User: How does a small helical binder grip a surface where aromatic rings, which favor burial, lie among carboxylates, which favor water or a positive partner? The target is a DUF1033 domain-containing protein from Carnobacterium.

Target sequence: MFQVIELQGEYEPWWFFDDWKEQISQIKTFEIFDEALIDYQKKFELLYNEFPSYQTKKQYLAAFWDDEQNEYCPECEDDIQLFHSVMLLKEYNVIE

Starting binder: SKEKAEEAKEKLKKEIEENGYSEEALEKMIELADAIKEPGGKEVVKELYNNPKHKKAALLIKKIIRNQ

Here is the predicted structure of the unmutated complex.
């Protein structure tokens, strides 16, 4: 099973800090890799057209941001960068 | 950009000084951020992030890495 996961939160998806699942806004599950890949690529393209900055790691982990779009962090007592991310996982594991 | 990385380093220095850390600890944290190719560097940032007192420092280290 393959998962295409959308996230919004305080850090890029490849960190996988203990609270990373709190950032998840959508999960779509696929039995067929090529169908998951099409869905991932579609979501990547939407974010690529919406945000001026992005970074990728491995093949299917992507984070997008705008330096002007921040979120207040009470624990930090400061604004922090907001990330919009998408990833494609296999059995909830990073594809190398 | 190098400018954003240097700005983040200055904020990290202030955060460490306010929490009573030495300049030596700051240098080690920056060195770990630069050497994040190794699993140990990621785990250090993770431990900092999971502690509410050190969350800002963790996010600043990530910002340094992102802009290098």

Advisor: The starting design meets this mixed surface mainly with its third and fourth helices. All structures and binding effects here are computed, not measured. Each step is compared with the best design so far.

User: Consider A35L+Y49K. Does it raise, lower or preserve binding?

Advisor: It lowers predicted binding. Binder Tyr49, in helix 3, hydrogen-bonds to target Glu10 and rests against Tyr11 and Phe17, while binder Ala35, in helix 2, has no lasting contact. The variant cannot be placed reliably, and neither edit can be blamed alone.

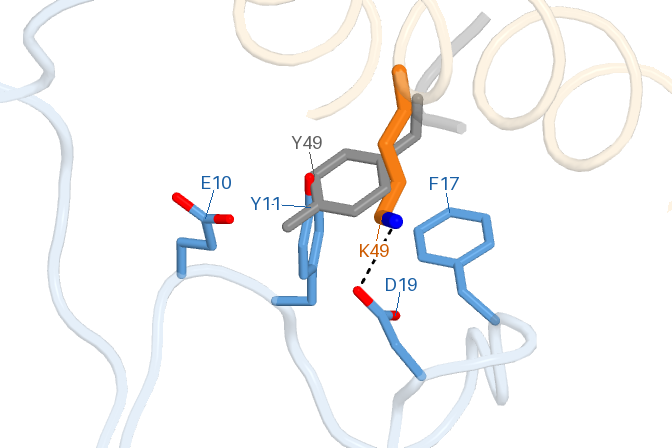
Y49K near target Glu10, Tyr11, Phe17 and Asp19, with the old side chain gray, the new one orange and target residues blue. These views use one predicted model apiece and draw its polar contacts as dashes; a bond that most other predictions lack is treated as absent in the text.

User: What is the expected outcome of Y49I?

Advisor: Binding is likely much impaired, and no dependable pose emerges. Short, branched isoleucine probably cannot span the target's rings and reach its Glu10 as tyrosine does.

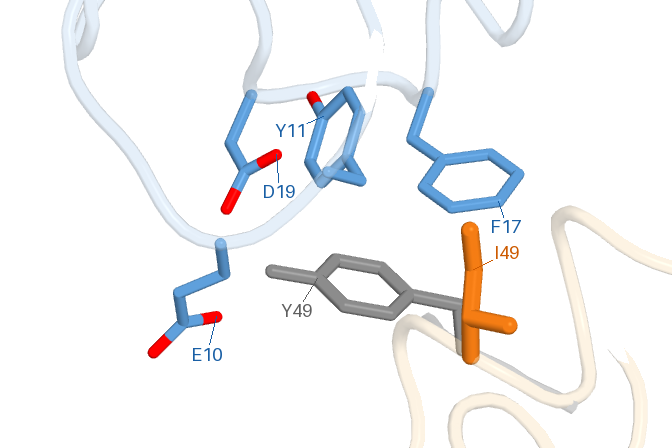
Y49I overlaid on the earlier pose, near target Glu10, Tyr11 and Phe17.

User: How does P52F affect the favorability of binding?

Advisor: It drops sharply in the prediction, leaving the pose uncertain. Binder Pro52 only grazes target Glu75, so contacts explain little. Proline may shape the loop leading into helix 4.

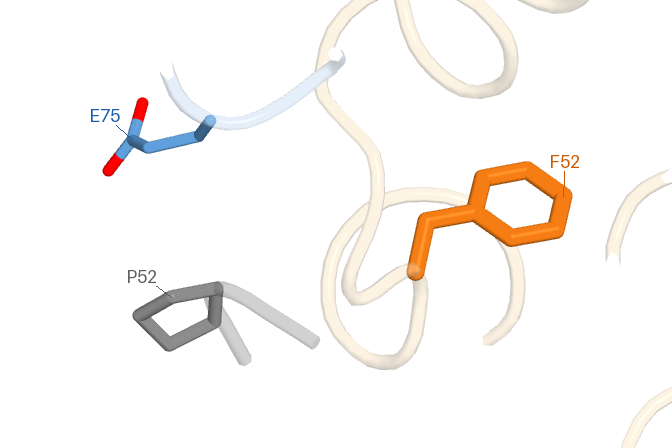
P52F overlaid on the earlier pose, near target Glu75.

User: Does V45I raise, lower or preserve binding?

Advisor: It roughly preserves predicted binding. In helix 3, isoleucine touches target Trp15 and Phe17 just as valine does, so the extra carbon seems tolerated without benefit.

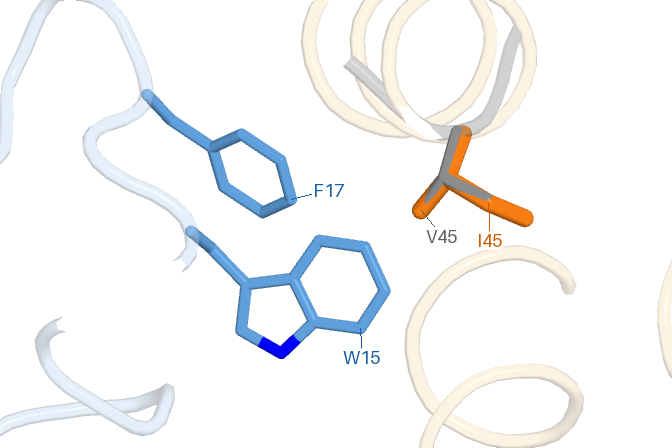
V45I beside target Trp15 and Phe17.

User: What should I expect from I65L+R66L?

Advisor: Likely weaker binding, with no trustworthy pose. In helix 4, binder Ile65 touches target Trp15, and binder Arg66 pairs with target Glu12 while lying against Trp65 and Phe83. Leucine cannot form that salt bridge, though either edit may matter.

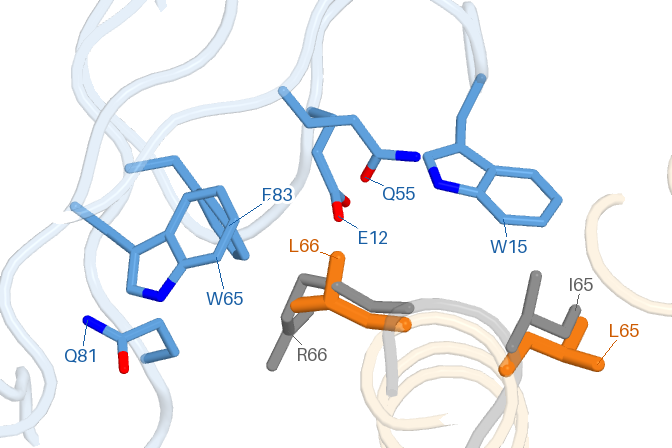
I65L+R66L near target Glu12, Trp15, Trp65 and Phe83.

User: How does binding respond to K9S+Y49K?

Advisor: Predicted affinity falls, and the placement is again uncertain. Binder Lys9, in helix 1, makes no steady contact. Losing the binder's Tyr49 ring, as in the first step, is a plausible but unisolated cause.

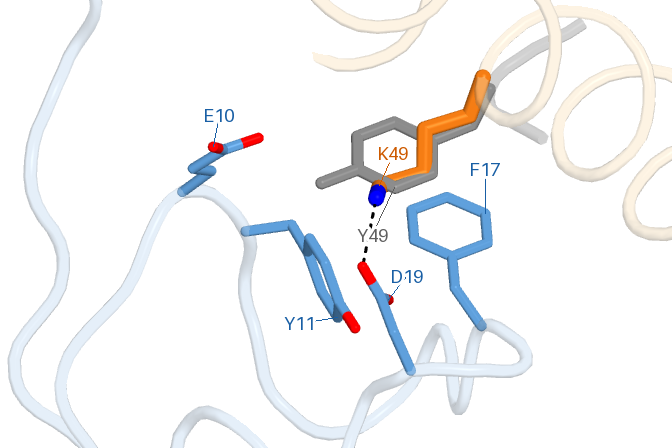
Y49K near target Glu10, Tyr11, Phe17 and Asp19.

User: Consider K62M. Which way does binding move?

Advisor: Up, in the prediction, so this becomes the best design so far. Binder Lys62, in helix 4, lies against target Tyr11, Trp15 and Phe17 and pairs with Glu12. Methionine keeps only Trp15 and Phe17, while binder Arg66 gains a hydrogen bond to target Gln55 involving the backbone. A flexible, uncharged chain probably costs less to bury among rings.

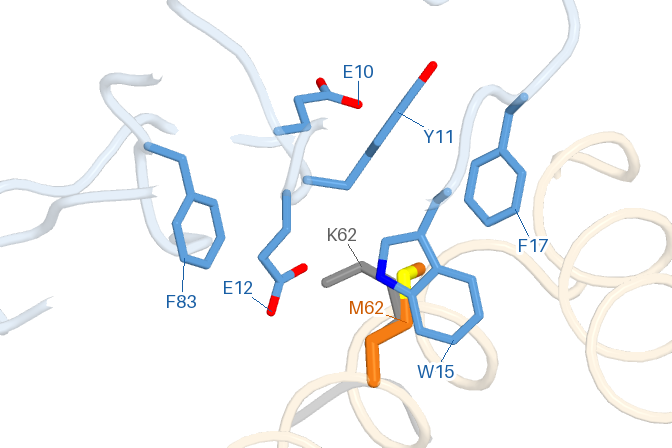
K62M among target Tyr11, Glu12, Trp15 and Phe17.

User: What is the expected outcome of K55H?

Advisor: Binding is likely impaired. Binder Lys55, in helix 4, forms salt bridges with target Glu10 and Glu75 and lies along Cys73 and Cys76. Histidine retains just a hydrogen bond to Glu10, probably being too short and too weakly charged.

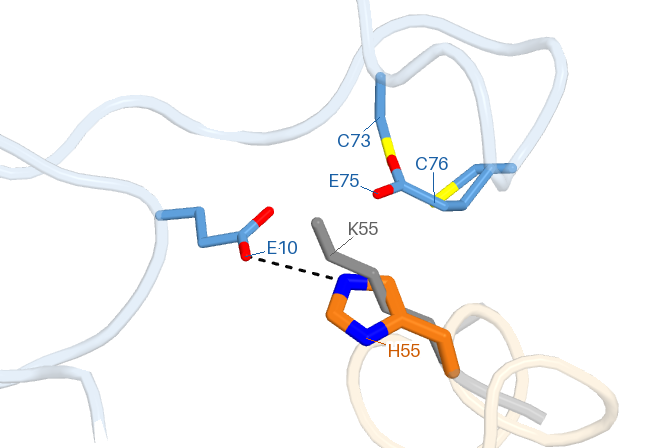
K55H near target Glu10, Cys73, Glu75 and Cys76.

User: How is binding affected by I65K+R66T?

Advisor: It is predicted to weaken. Binder Lys65 still touches target Trp15. Threonine keeps target Trp65, but reduces the Glu12 salt bridge to a hydrogen bond and loses Gln55 and Phe83. That suggests arginine is missed, without clearing the other edit.

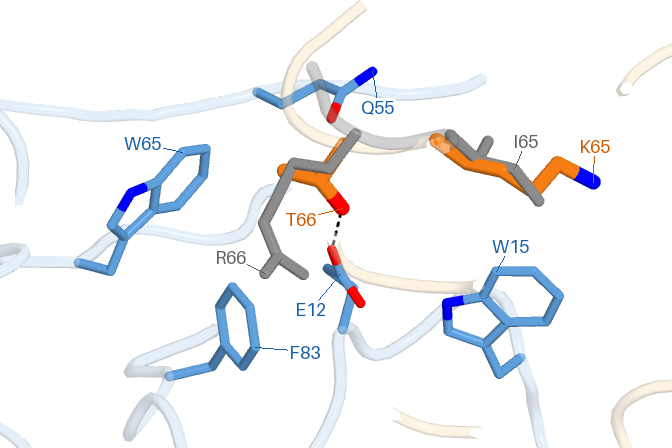
I65K+R66T near target Glu12, Trp15, Gln55, Trp65 and Phe83.

User: Does Y49F+K56E raise, lower or preserve binding?

Advisor: It about preserves predicted binding, and is not kept. Phenylalanine holds target Tyr11 and Phe17 without the hydrogen bond to Glu10. In helix 4, glutamate still touches target Cys76 but replaces a salt bridge to Asp78 with like charges. Both polar links seem dispensable, unless the edits offset each other.

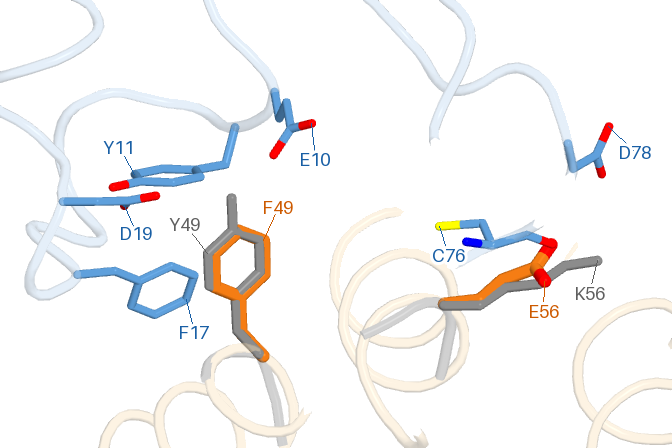
Y49F+K56E near target Glu10, Tyr11, Phe17, Cys76 and Asp78.

User: What should I expect from K42Q+R66H?

Advisor: Likely much weaker binding. In helix 3, glutamine keeps the lysine's contacts with target Trp15 and the Trp14 backbone. Histidine touches target Trp65, Gln81 and Phe83 but loses Glu12 and Gln55, making it the likelier culprit. Salt bridges to target Asp18 and Asp67 also vanish.

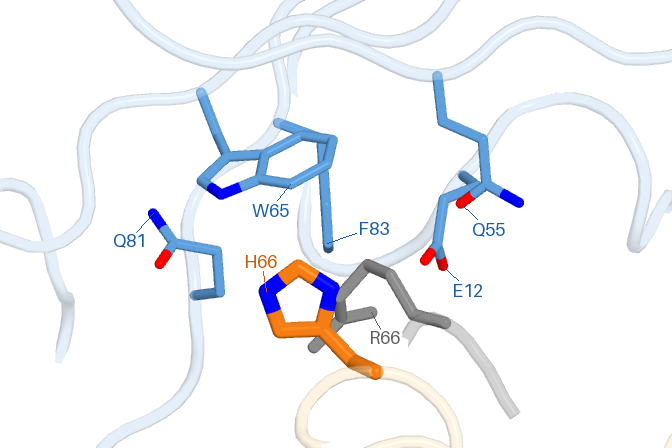
R66H near target Glu12, Gln55, Trp65, Gln81 and Phe83.

User: How does K46Q affect the favorability of binding?

Advisor: It is essentially unaffected in the prediction, so lysine stays. This helix 3 position keeps touching target Phe17 and trades a salt bridge with Asp18 for a hydrogen bond to its backbone, apparently an even exchange.

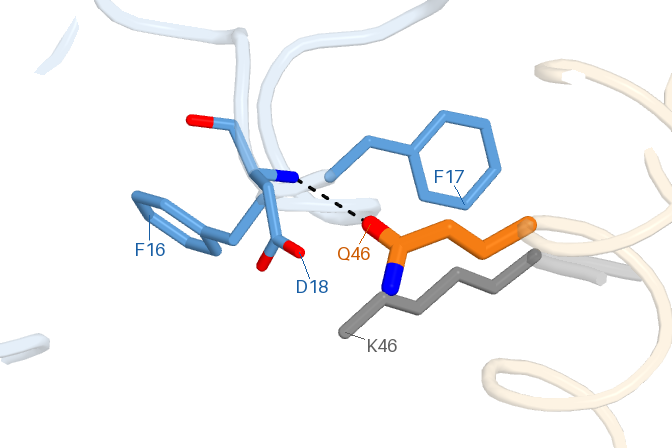
K46Q beside target Phe16, Phe17 and Asp18.

User: Consider Y49K+M62L. What happens to binding?

Advisor: Predicted binding declines. Binder Lys49 pairs with target Glu10 and Asp19 and still touches Tyr11 and Phe17, while leucine keeps methionine's partners. Binder Val45 shifts from target Trp15 to Phe17, but the contacts do not clearly explain the loss.

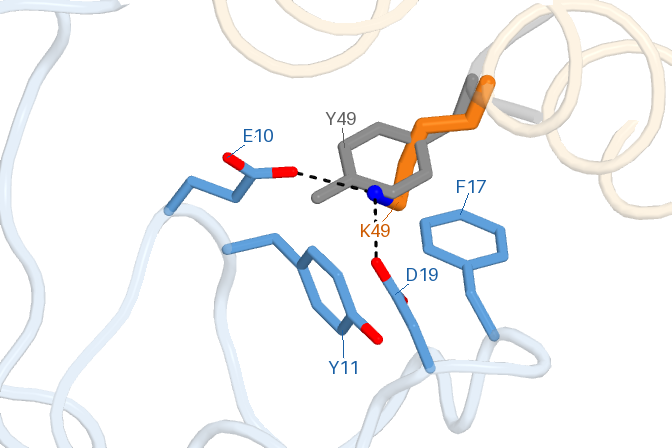
Y49K near target Glu10, Tyr11, Phe17 and Asp19.

User: What is the expected outcome of D34V+Y49R?

Advisor: Binding is likely improved, and both edits join the best design so far. Arginine keeps tyrosine's contacts with target Tyr11 and Phe17 and forms salt bridges with Glu10 and Asp19. Lysine reaches the same partners, so arginine's flat guanidinium may suit the rings better. Binder position 34, in helix 2, has no steady contact before or after, but could contribute indirectly.

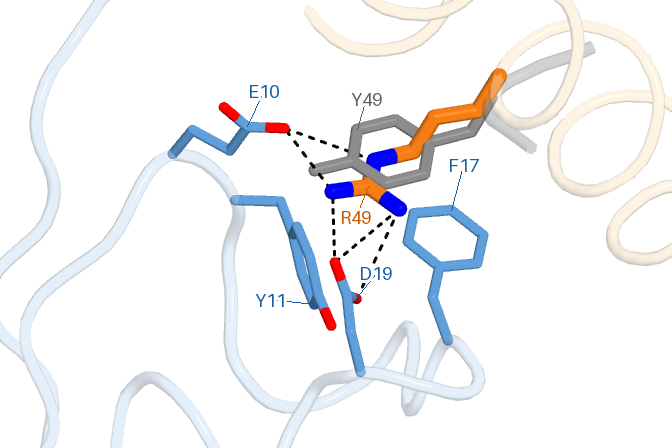
Y49R near target Glu10, Tyr11, Phe17 and Asp19.

User: How does binding respond to K46R+R66K?

Advisor: Predicted affinity falls steeply, and the binder docks differently. Its Arg46 leaves target Phe17 and Asp18 for Asp78, and its Lys66 abandons the site around target Glu12 for Glu10 and Cys73. Conserving charge appears insufficient to hold the pose.

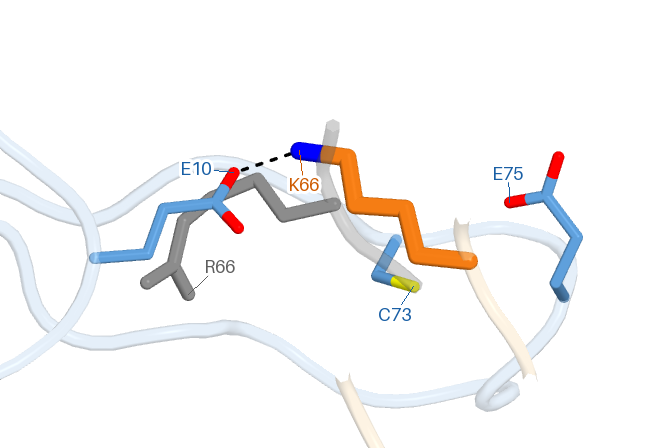
R66K near target Glu10, Cys73 and Glu75, with the old binder overlaid on the new pose.

User: Does V45A+K55R raise, lower or preserve binding?

Advisor: It greatly lowers predicted binding, with no reliable placement. Alanine offers less surface to target Trp15 and Phe17, and arginine may fit poorly between target Glu10 and Glu75. Their effects cannot be separated.

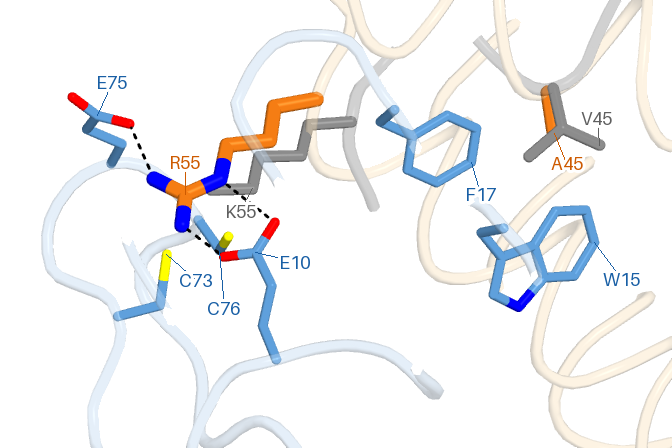
V45A+K55R near target Glu10, Trp15, Phe17 and Glu75.

User: What should I expect from K55N+R66Y?

Advisor: Likely far weaker binding, and an unresolved pose. Together the edits remove the positive charges facing target Glu10, Glu75 and Glu12, which plausibly unmoors helix 4.

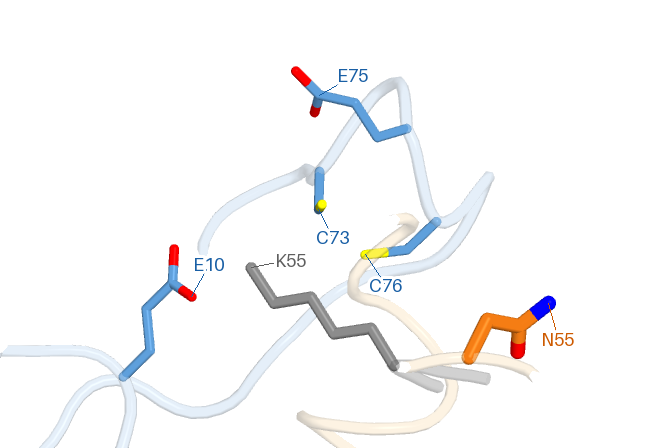
K55N near target Glu10, Cys73, Glu75 and Cys76.

User: How is binding affected by K28L+K46Q?

Advisor: It becomes more favorable in the prediction, and both edits are kept. Binder Gln46 touches target Phe17 and now hydrogen-bonds to both the backbone and side chain of Asp18, replacing the salt bridge. Position 28, in helix 2, stays without steady target contact. K46Q alone was neutral earlier, so the gain could reflect the extra bond, the leucine or the changed background.

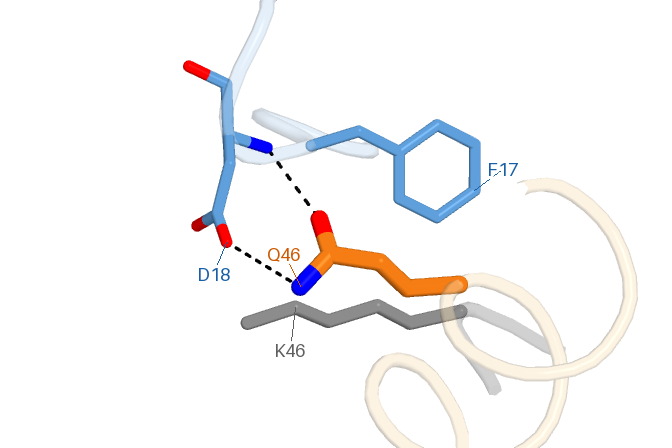
K46Q beside target Phe17 and Asp18.

User: Which design is best overall, and what does this target want?

Advisor: The one carrying K28L+D34V+K46Q+Y49R+K62M, which has a confidently modelled interface and is predicted to bind far better than the start.

Final binder: SKEKAEEAKEKLKKEIEENGYSEEALELMIELAVAIKEPGGKEVVQELRNNPKHKKAALLIMKIIRNQ

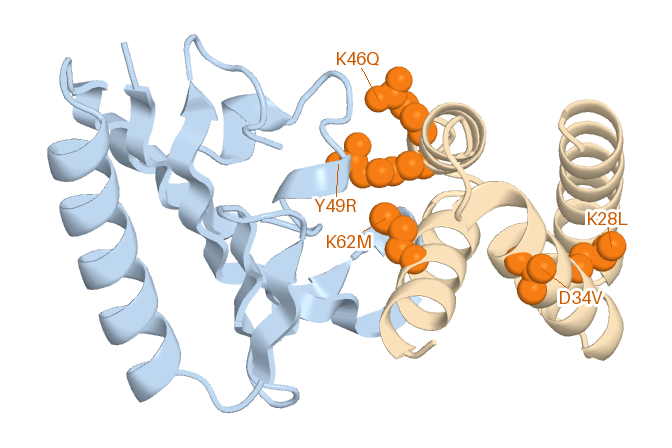
The whole final complex, with the target pale blue, the binder pale orange and side chains that differ from the start as orange spheres.

The predictions favor nonpolar cover for target Trp15 and Phe17: methionine at binder position 62 and valine or isoleucine at 45, supported by Ile65 and the chain of Lys42. Binder Leu59 covers target Ile80.

Where rings and acids meet, they favor long side chains that serve both. Binder position 49 suits arginine or an aromatic ring, and position 66 fares best as arginine, spanning target Glu12, Trp65 and Phe83. Binder Lys55 supplies reach and charge toward target Glu10. Charge seems less important at binder position 56, and at 46, where glutamine can engage target Asp18.

The predictions argue against isoleucine at binder position 49, histidine at 55 and phenylalanine in place of Pro52. Lysine at 49 and every replacement of Arg66 also fare poorly, though always alongside other edits. An added salt bridge, or a conserved charge, is no guarantee of a better predicted fit.